# Substitutions in a minibinder against a NUDIX hydrolase

The target is a NUDIX hydrolase from Candidatus Saccharibacteria.

Target sequence: MPNRNKAIIRNDKNQILLLKNKDYWDIPVGRMDQGEDIEAALLRELNEEIGVDRVVGKQLWNVVRAVKQLSYGNMMTSLMLIVYRVRLPADQIPHSCEPGAVLNWVSYEEAANRLKNKYPDSFCQAVAYLS

Starting minibinder sequence: MKRVRQDVLIAGAPATVYVELDDEDEDHFETEIDFSHPNSPNLTARELISASLKAFKTAAKDFQAKYGIEIDLSIFDDDQ

Predicted starting complex, target first:
Amino acid sequence: MPNRNKAIIRNDKNQILLLKNKDYWDIPVGRMDQGEDIEAALLRELNEEIGVDRVVGKQLWNVVRAVKQLSYGNMMTSLMLIVYRVRLPADQIPHSCEPGAVLNWVSYEEAANRLKNKYPDSFCQAVAYLS
Amino acid sequence: MKRVRQDVLIAGAPATVYVELDDEDEDHFETEIDFSHPNSPNLTARELISASLKAFKTAAKDFQAKYGIEIDLSIFDDDQ
């Protein structure tokens, strides 16, 4: 499973941009191939998912890994997320580039609530207290 | 909830490493490195991945010692 870039995209109203895929909310963006430059992958994936090609104020905020380890058979599921905080320049208007996907600007607390099904509790708590 | 927390430096940047196990899902470990301090590490993306895996592995060893629970530490090996 390749590593993934995620972008906490903030605006001046203390909101972050979430994307709904089918039945759950998530943070843009998606998979990054091994060996790909992470910054280049971040911008490529943002363009593909929400139609923007520039960000400002990029800062590394969090690295998350969830690991499932079964006691019998030793099967593992692992996903490593590299999470940046960014803002969009005023001329960068996000829109959903995936059919059926919805974008929403939500408060930090609401984002934390929506992400609980997919992200660790400590990560969701950190999202709720973004500053 | 079983949890360890380590305050560390990653390339000179302060970070907090967590390893967590929910008592209701005892074979699913969650690990996190929080860079909520104002300074980001001066690392390439490849270096950040490698440093993060090492930090997770160290914290997982502490978790094993604290709770007597075995974690397959190879899940934190760099696959380069």

All structures and outcomes described here are computed, not measured by experiment.

## Round 1: Phe35 to Leu

Binder Phe35, in a loop, rests against target Leu60 and Trp61 and shares a backbone hydrogen bond with Trp61. Predicted affinity for the Leu variant goes down, and the starting design is kept. The variant has no reliable modelled placement on the target. In this arrangement, the smaller Leu may cover the hydrophobic patch less well.

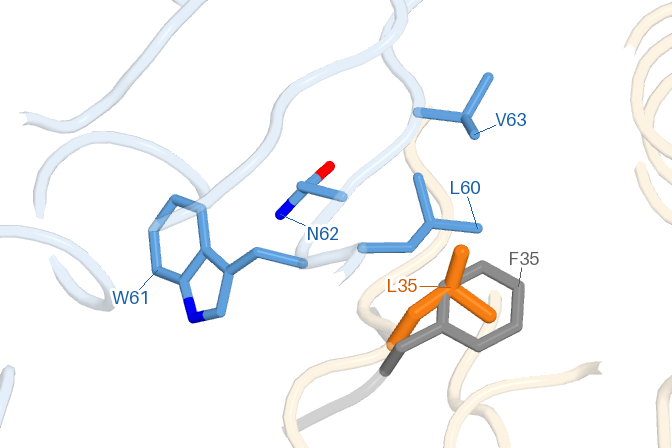
Phe35 to Leu beside target Leu60, Trp61, Asn62 and Val63, with the old side chain gray, the new one orange and target residues blue. Each close-up shows one of several predicted models, with close polar atoms joined by dashes; the text counts only contacts that most of the models share.

## Round 2: Phe35 to Tyr, Asp79 to Ala

Binder Phe35 again starts against target Leu60 and Trp61, while binder Asp79, in a loop, has no stable contact. As a result of the two substitutions, much predicted affinity is lost, and neither is kept. The complex cannot be modelled with confidence. A hydroxyl may be unwelcome beside Leu60, but the Ala could also contribute.

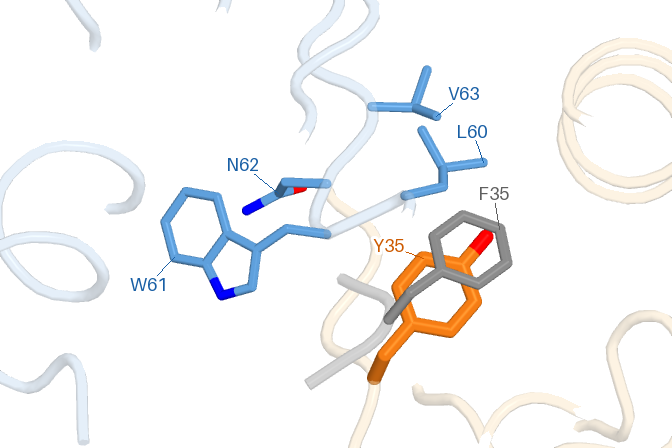
Phe35 to Tyr near target Leu60, Trp61, Asn62 and Val63.

## Round 3: Met1 to Leu, Asp72 to Tyr

Binder Met1 has no lasting contact, and the backbone of binder Asp72 hydrogen-bonds to target Gln69. Both lie in loops. Predicted binding strength for the variant seems lower than for the starting design, which stays. Its position on the target is uncertain, so there are no contacts to explain the decline.

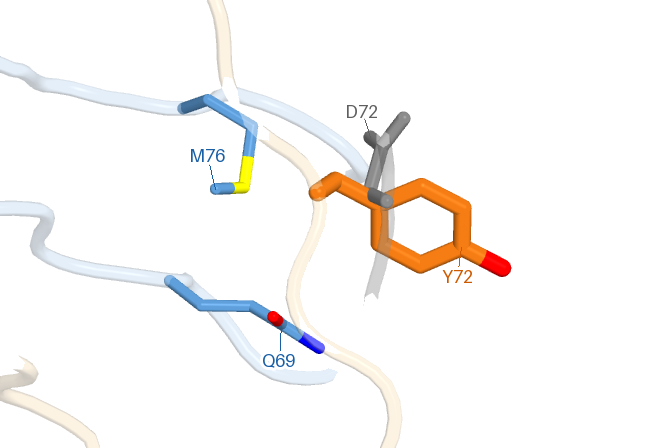
Asp72 to Tyr near target Gln69 and Met76.

## Round 4: Glu32 to Gln

Binder Glu32 sits on the third strand, which pairs with a target strand. It hydrogen-bonds to target Asn62 and Ser122 and to the backbone of Phe123. The substitution is likely an improvement in predicted affinity, and the variant becomes the best design so far.

Gln32 lies against Asn62 without those hydrogen bonds, so the contacts do not explain the gain. One possibility is that a neutral amide costs less to shield from water than a carboxylate.

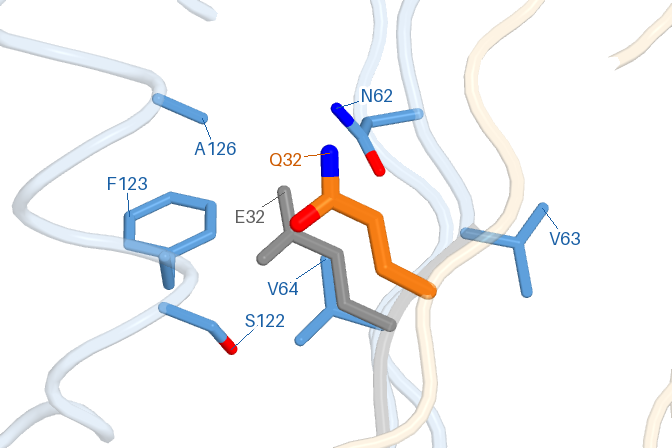
Glu32 to Gln among target Asn62, Val64, Ser122 and Phe123.

## Round 5: Leu48 to Met, Phe56 to Tyr

Both positions are on the binder's first helix. Leu48 nestles against target Leu60, Val63 and Ile82, while Phe56 only grazes Val63, Arg65 and Met80. Predicted affinity for the variant goes down sharply, and it is discarded. No dependable binding mode emerges. A more flexible chain or an added hydroxyl may suit this largely nonpolar face poorly, but the effects cannot be separated.

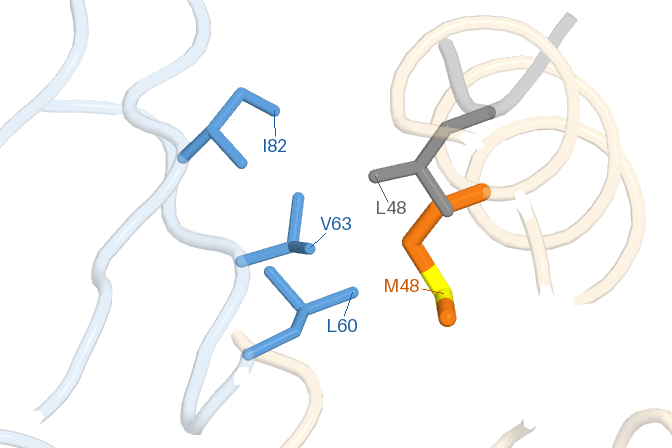
Leu48 to Met beside target Leu60, Val63 and Ile82.

## Round 6: Asp27 to Phe

Binder Asp27, on the third strand, pairs through its backbone with target Gln69. As a result of the substitution, a great deal of predicted affinity is lost, and Asp is retained.

The binder shifts, and its strand slides by two residues. The backbone of Phe27 pairs with target Val67, its ring meets Gln69, and binder Phe29 changes partner from Val67 to Arg65. Binder His28 leaves target Ala66 and Lys68 for Pro120, and binder Tyr18 reaches Ser122. The other side chains may be poorly matched to this new register, or alignment of the strands.

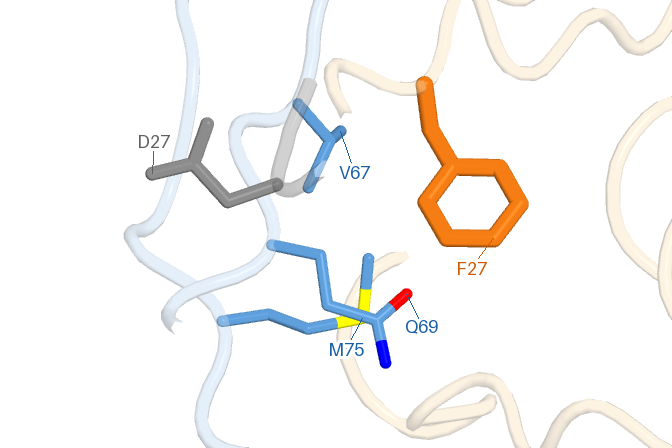
Asp27 to Phe near target Val67, Gln69 and Met75, with the old binder laid onto the new pose.

## Round 7: Asp27 to Tyr, Thr44 to Asn

Binder Asp27 has its backbone bond to target Gln69, and binder Thr44, in a loop, makes no consistent contact. Predicted binding strength for the variant seems lower than for the best design so far, and neither substitution is kept.

The same slide occurs. Tyr27 pairs with target Val67 and leans on Met75, while Asn44 just brushes target Glu39 and Leu60. An aromatic ring at position 27 appears to encourage the new register without making it favorable in this background.

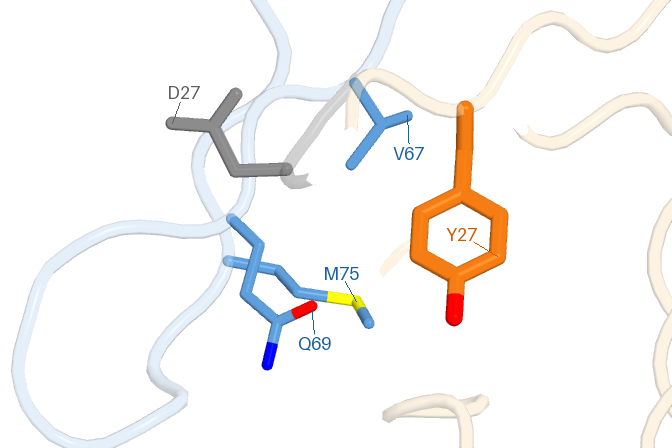
Asp27 to Tyr near target Val67, Gln69 and Met75, with the old binder laid onto the new pose.

## Round 8: Ile49 to Leu, Ile75 to Met

Binder Ile49, on the first helix, contacts target Asn3, Met80 and Ile82. Binder Ile75, on the second helix, touches target Val67 and hydrogen-bonds through its backbone to Arg65. The pair is likely a setback for predicted affinity and is not carried forward. Both new residues keep the same partners, so the contacts leave the loss unexplained.

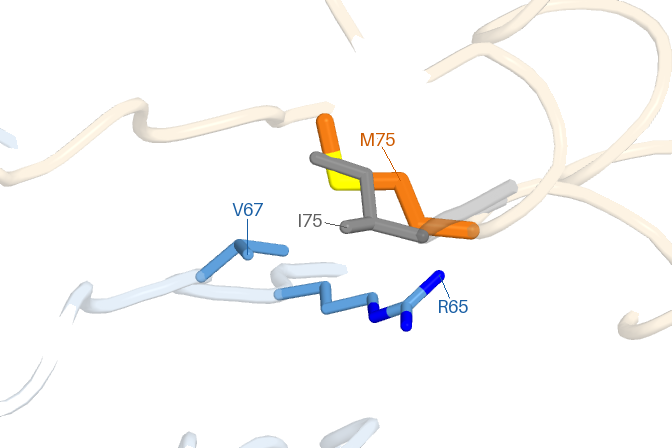
Binder Ile75 to Met beside target Arg65 and Val67.

## Round 9: Glu26 to Thr, Asp27 to Phe, Phe35 to Leu

Binder Glu26, on the third strand, has no stable contact. Binder Asp27 pairs with target Gln69, and binder Phe35 lies against Leu60 and Trp61, with a backbone bond to the latter. Predicted affinity for the variant goes up greatly, and it becomes the best design so far.

The strand slides again, with Phe27 pairing with target Val67 and resting on Gln69. Thr26, a residue well suited to strands, meets target Ala66, and Leu35 settles among Gln59, Trp61 and Arg85. The backbone of binder Glu24 gains a hydrogen bond to target Lys68.

Phe27 and Leu35 were each unfavorable alone, although Leu35 was tried before Gln32 was present. A plausible reading is that Phe27 promotes the slide while Thr26 and Leu35 suit the resulting surroundings. No single substitution can be credited.

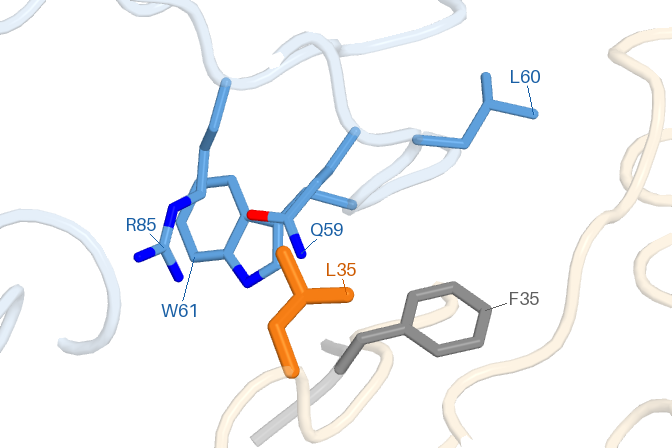
Phe35 to Leu among target Gln59, Leu60, Trp61 and Arg85, with the old binder laid onto the new pose.

## Round 10: Tyr18 to Phe

Binder Tyr18, on the second strand, rests against target Ser122. As a result of the substitution, predicted affinity is neither gained nor lost, and Tyr stays. Phe18 keeps the contact, suggesting that the hydroxyl adds little. A new backbone bond between binder Asp25 and target Gln69 brings no evident benefit.

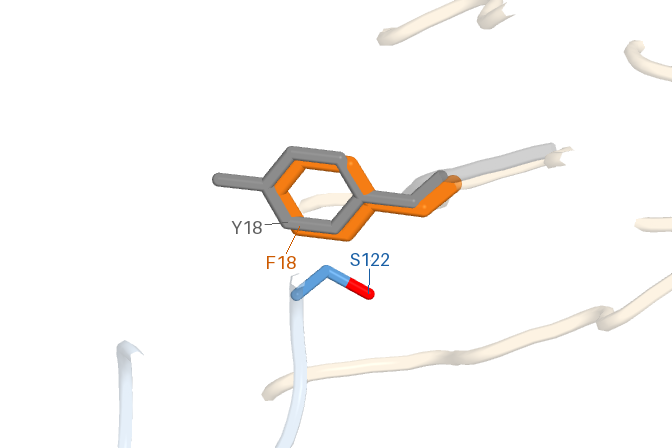
Tyr18 to Phe beside target Ser122.

## Round 11: Leu35 to Phe, Glu70 to Tyr

Binder Leu35 contacts target Gln59, Trp61 and Arg85, and binder Glu70, in another loop, skims Gln69. Predicted binding strength for the variant seems far lower than for the best design so far, and it is dropped.

Phe35 exchanges target Arg85 for Leu60, and binder Ile33 loses its side-chain contact with Trp61. Tyr70 makes only glancing contacts, and new contacts with target Met75 from binder Phe27 and Ile71 do not compensate. The ring that suited position 35 in the original register may crowd this one, though Tyr70 could share the blame.

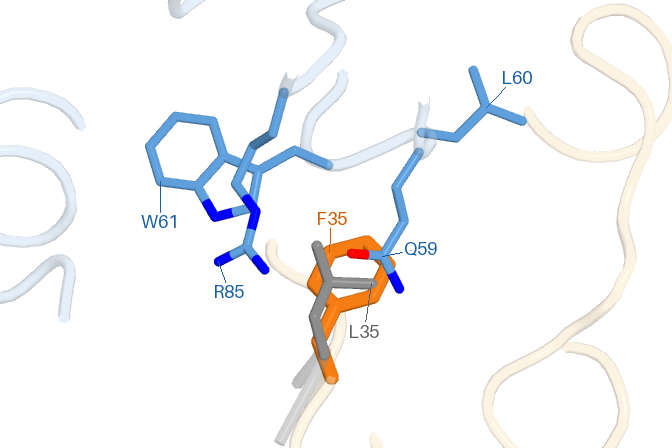
Leu35 to Phe among target Gln59, Leu60, Trp61 and Arg85.

## Round 12: His28 to Trp, Leu48 to Phe

Binder His28, on the third strand, touches only target Pro120, and binder Leu48 contacts Leu60 and Val63. The pair is likely an improvement in predicted affinity, and the variant becomes the best design so far.

Trp28 spans target Val64, Ala66, Leu79 and Pro120, while Phe48 covers the stretch from Leu60 to Val63. Binder Asp25 also pairs with target Gln69, Phe27 reaches Met75, and Ser40 hydrogen-bonds to Gln59. Both larger rings probably bury more nonpolar surface, but their separate shares are unknown.

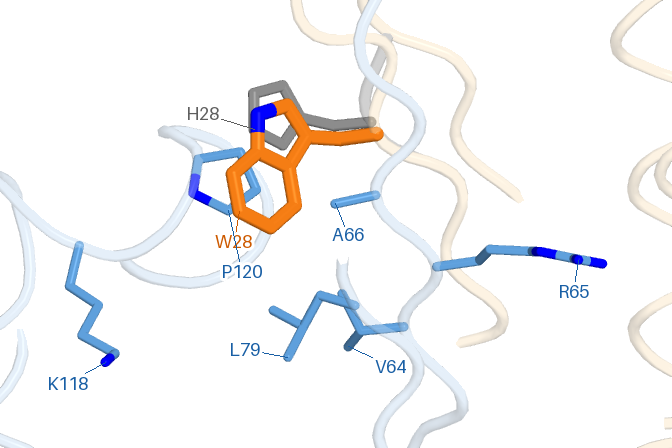
His28 to Trp among target Val64, Ala66, Leu79 and Pro120.

## Round 13: Trp28 to Tyr, Leu35 to Gln, Phe56 to Trp

Binder Trp28 covers target Val64, Ala66, Leu79 and Pro120. Binder Leu35 contacts Gln59, Trp61 and Arg85, and binder Phe56 touches Val63. Predicted affinity for the variant goes down, and none of the substitutions is kept.

Tyr28 no longer reaches target Val64 or Leu79. Gln35 gives up Arg85 but hydrogen-bonds to the Leu60 backbone, and Trp56 adds Arg65 and Met80. Binder Ser40 and Ser52 lose their hold on target Gln59 and Val63, respectively. Reduced hydrophobic coverage may outweigh the additions.

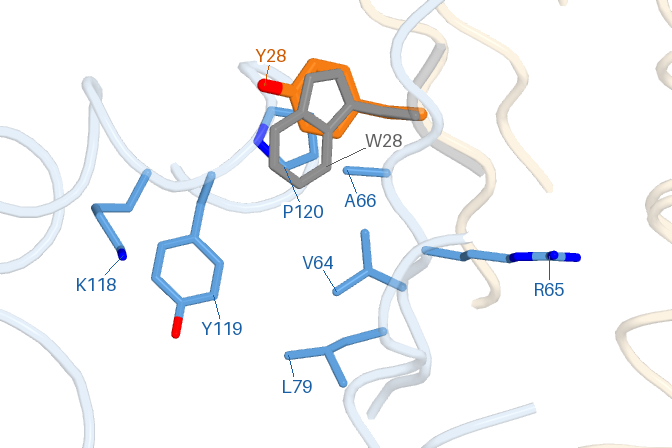
Trp28 to Tyr near target Val64, Ala66, Leu79 and Pro120.

## Round 14: Ile49 to His

Binder Ile49 lies against target Pro2, Met80 and Ile82. As a result of the substitution, predicted affinity is neither gained nor lost, and Ile stays. His49 instead contacts Met1 and Pro2 at the target's N terminus, and binder Asp72 picks up target Met75. These contacts may offset the lost ones, suggesting that the Met80 and Ile82 contacts are replaceable.

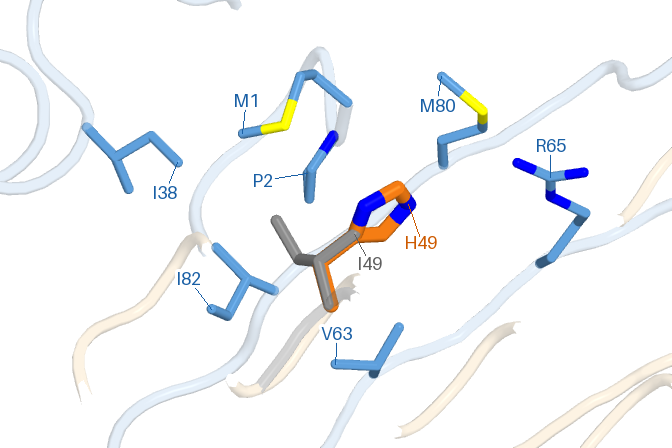
Ile49 to His near target Met1, Pro2, Met80 and Ile82.

## Round 15: Thr44 to Ala, Phe48 to Asp, Ile49 to Asp

Binder Thr44 lightly contacts target Glu39 and Leu60. Binder Phe48 covers Leu60 through Val63, and binder Ile49 meets Pro2, Met80 and Ile82. Predicted binding strength for the variant seems far lower than for the best design so far, and it is rejected.

All three new residues make only faint contact. Farther away, the backbone bonds from binder Glu24 and Asp25 to target Lys68 and Gln69 disappear. Short, charged side chains probably leave the hydrophobic face uncovered and are costly to bury against it.

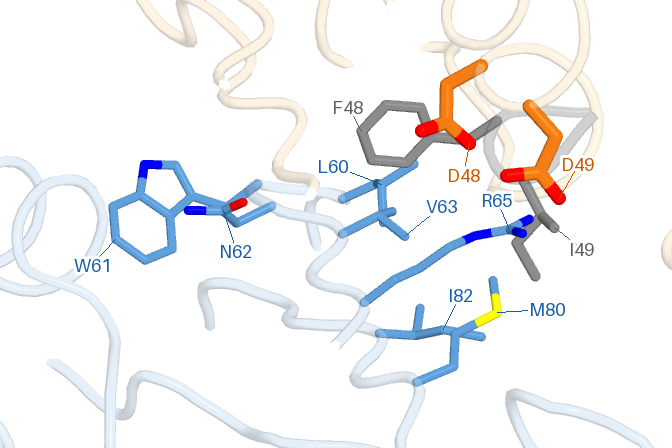
Phe48 to Asp and Ile49 to Asp facing target Leu60, Val63, Met80 and Ile82.

## Round 16: Tyr18 to Leu, Phe27 to Val

Binder Tyr18 touches target Ser122. Binder Phe27 pairs with Val67, and its ring contacts Gln69 and Met75. The two substitutions are likely a wash for predicted affinity and are not kept.

Leu18 hardly reaches Ser122, and Val27 retains only the backbone bond. Binder Phe56 and Phe76 gain target Arg65, while binder Phe29 loses Val67 and Gln32 loses a bond to the Ser122 backbone. The shifted register evidently holds in this background without a ring at position 27.

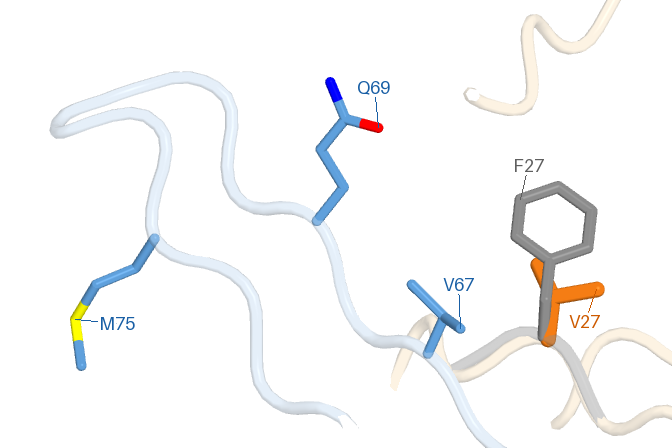
Phe27 to Val near target Val67, Gln69 and Met75.

## Round 17: Phe27 to Glu, Trp28 to Tyr

Binder Phe27 contacts target Val67, Gln69 and Met75, and binder Trp28 covers Val64, Ala66, Leu79 and Pro120. Predicted affinity for the variant goes down steeply, and both original residues stay.

Glu27 keeps only the backbone bond, and Tyr28 again misses target Val64 and Leu79. Binder Asp25, Thr26 and Ser40 lose contacts too. Since Val27 was tolerated without the ring's contacts, the likelier causes are the smaller ring at position 28, the charge at position 27, or both.

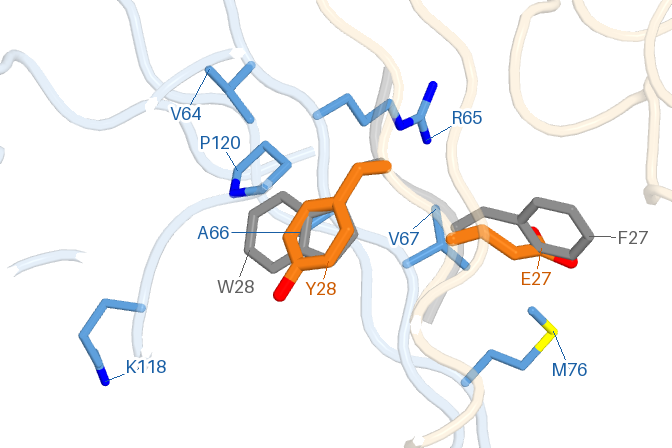
Trp28 to Tyr and Phe27 to Glu near target Val64, Ala66, Val67 and Pro120.

## Round 18: Trp28 to His, Leu35 to Trp

Binder Trp28 occupies the patch from target Val64 to Pro120, and binder Leu35 sits against Gln59, Trp61 and Arg85. As a result of the substitutions, much predicted affinity is lost, and neither is kept.

His28 retains only target Pro120. Trp35 trades Arg85 for Leu60 and hydrogen-bonds to the Leu60 backbone. The result fits a need for a large ring at position 28 and a compact residue at position 35, without isolating either.

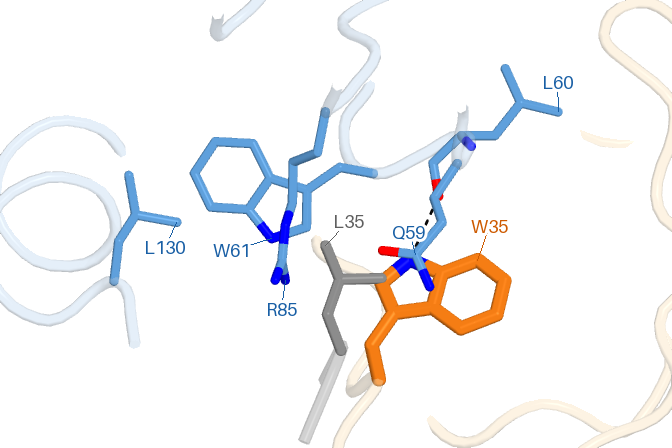
Leu35 to Trp among target Gln59, Leu60, Trp61 and Arg85.

## Round 19: Phe27 to Leu, Phe29 to Glu

Binder Phe27 pairs with target Val67 and touches Gln69 and Met75. Binder Phe29, on the same strand, pairs with Arg65 and lies against Arg65 and Val67. Predicted binding strength for the variant seems level with the best design so far, which stays.

Both backbone pairings persist. Leu27 loses the ring's contacts, while Glu29 forms a salt bridge with target Arg65. Contacts elsewhere are both gained and lost, and the charge pair may compensate for the missing aromatic packing.

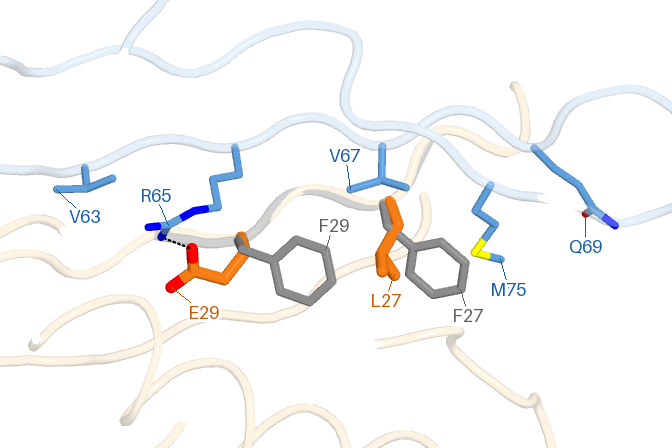
Phe27 to Leu and Phe29 to Glu near target Arg65, Val67, Gln69 and Met75.

## The final design

The best design overall comes from round 12. It carries Glu26 to Thr, Asp27 to Phe, His28 to Trp, Glu32 to Gln, Phe35 to Leu and Leu48 to Phe. Its interface is modelled with confidence, and its predicted affinity is far higher than that of the starting design.

Final sequence: MKRVRQDVLIAGAPATVYVELDDEDTFWFETQIDLSHPNSPNLTAREFISASLKAFKTAAKDFQAKYGIEIDLSIFDDDQ

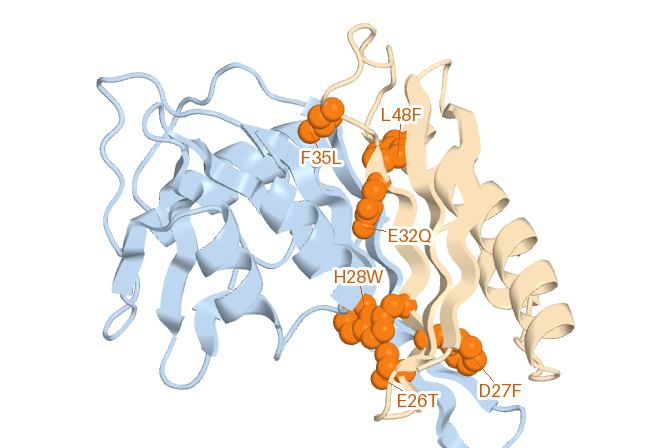
The whole final complex, with the target pale blue, the binder pale orange and side chains that differ from the start as orange spheres.

## What the predictions favor against this target

The predictions favor a binder strand paired along target Trp61 to Gln69. Binder positions 25, 27, 29, 31 and 33 bond through the backbone to target Gln69, Val67, Arg65, Val63 and Trp61, respectively. This register pays off only with a suitable combination of side chains.

The favored set has Trp at binder position 28, covering target Val64, Ala66, Leu79 and Pro120, and Phe at position 48, covering Leu60 through Val63. Compact, nonpolar Leu at position 35 sits beside target Trp61 and Arg85, and Thr at position 26 meets Ala66. These preferences rest on combined substitutions. Neutral Gln at position 32 is favored over Glu on its own, though this was tested only in the original register.

Other binder positions appear more permissive. Position 18 accepts Phe, and position 49 accepts His. In paired substitutions, position 27 tolerates Val or Leu, and position 29 tolerates Glu opposite target Arg65.

The predictions disfavor variants with smaller rings at position 28, aromatic or polar replacements for Leu35 in the shifted register, Glu at position 27, or Asp at positions 48 and 49 against the target's hydrophobic face.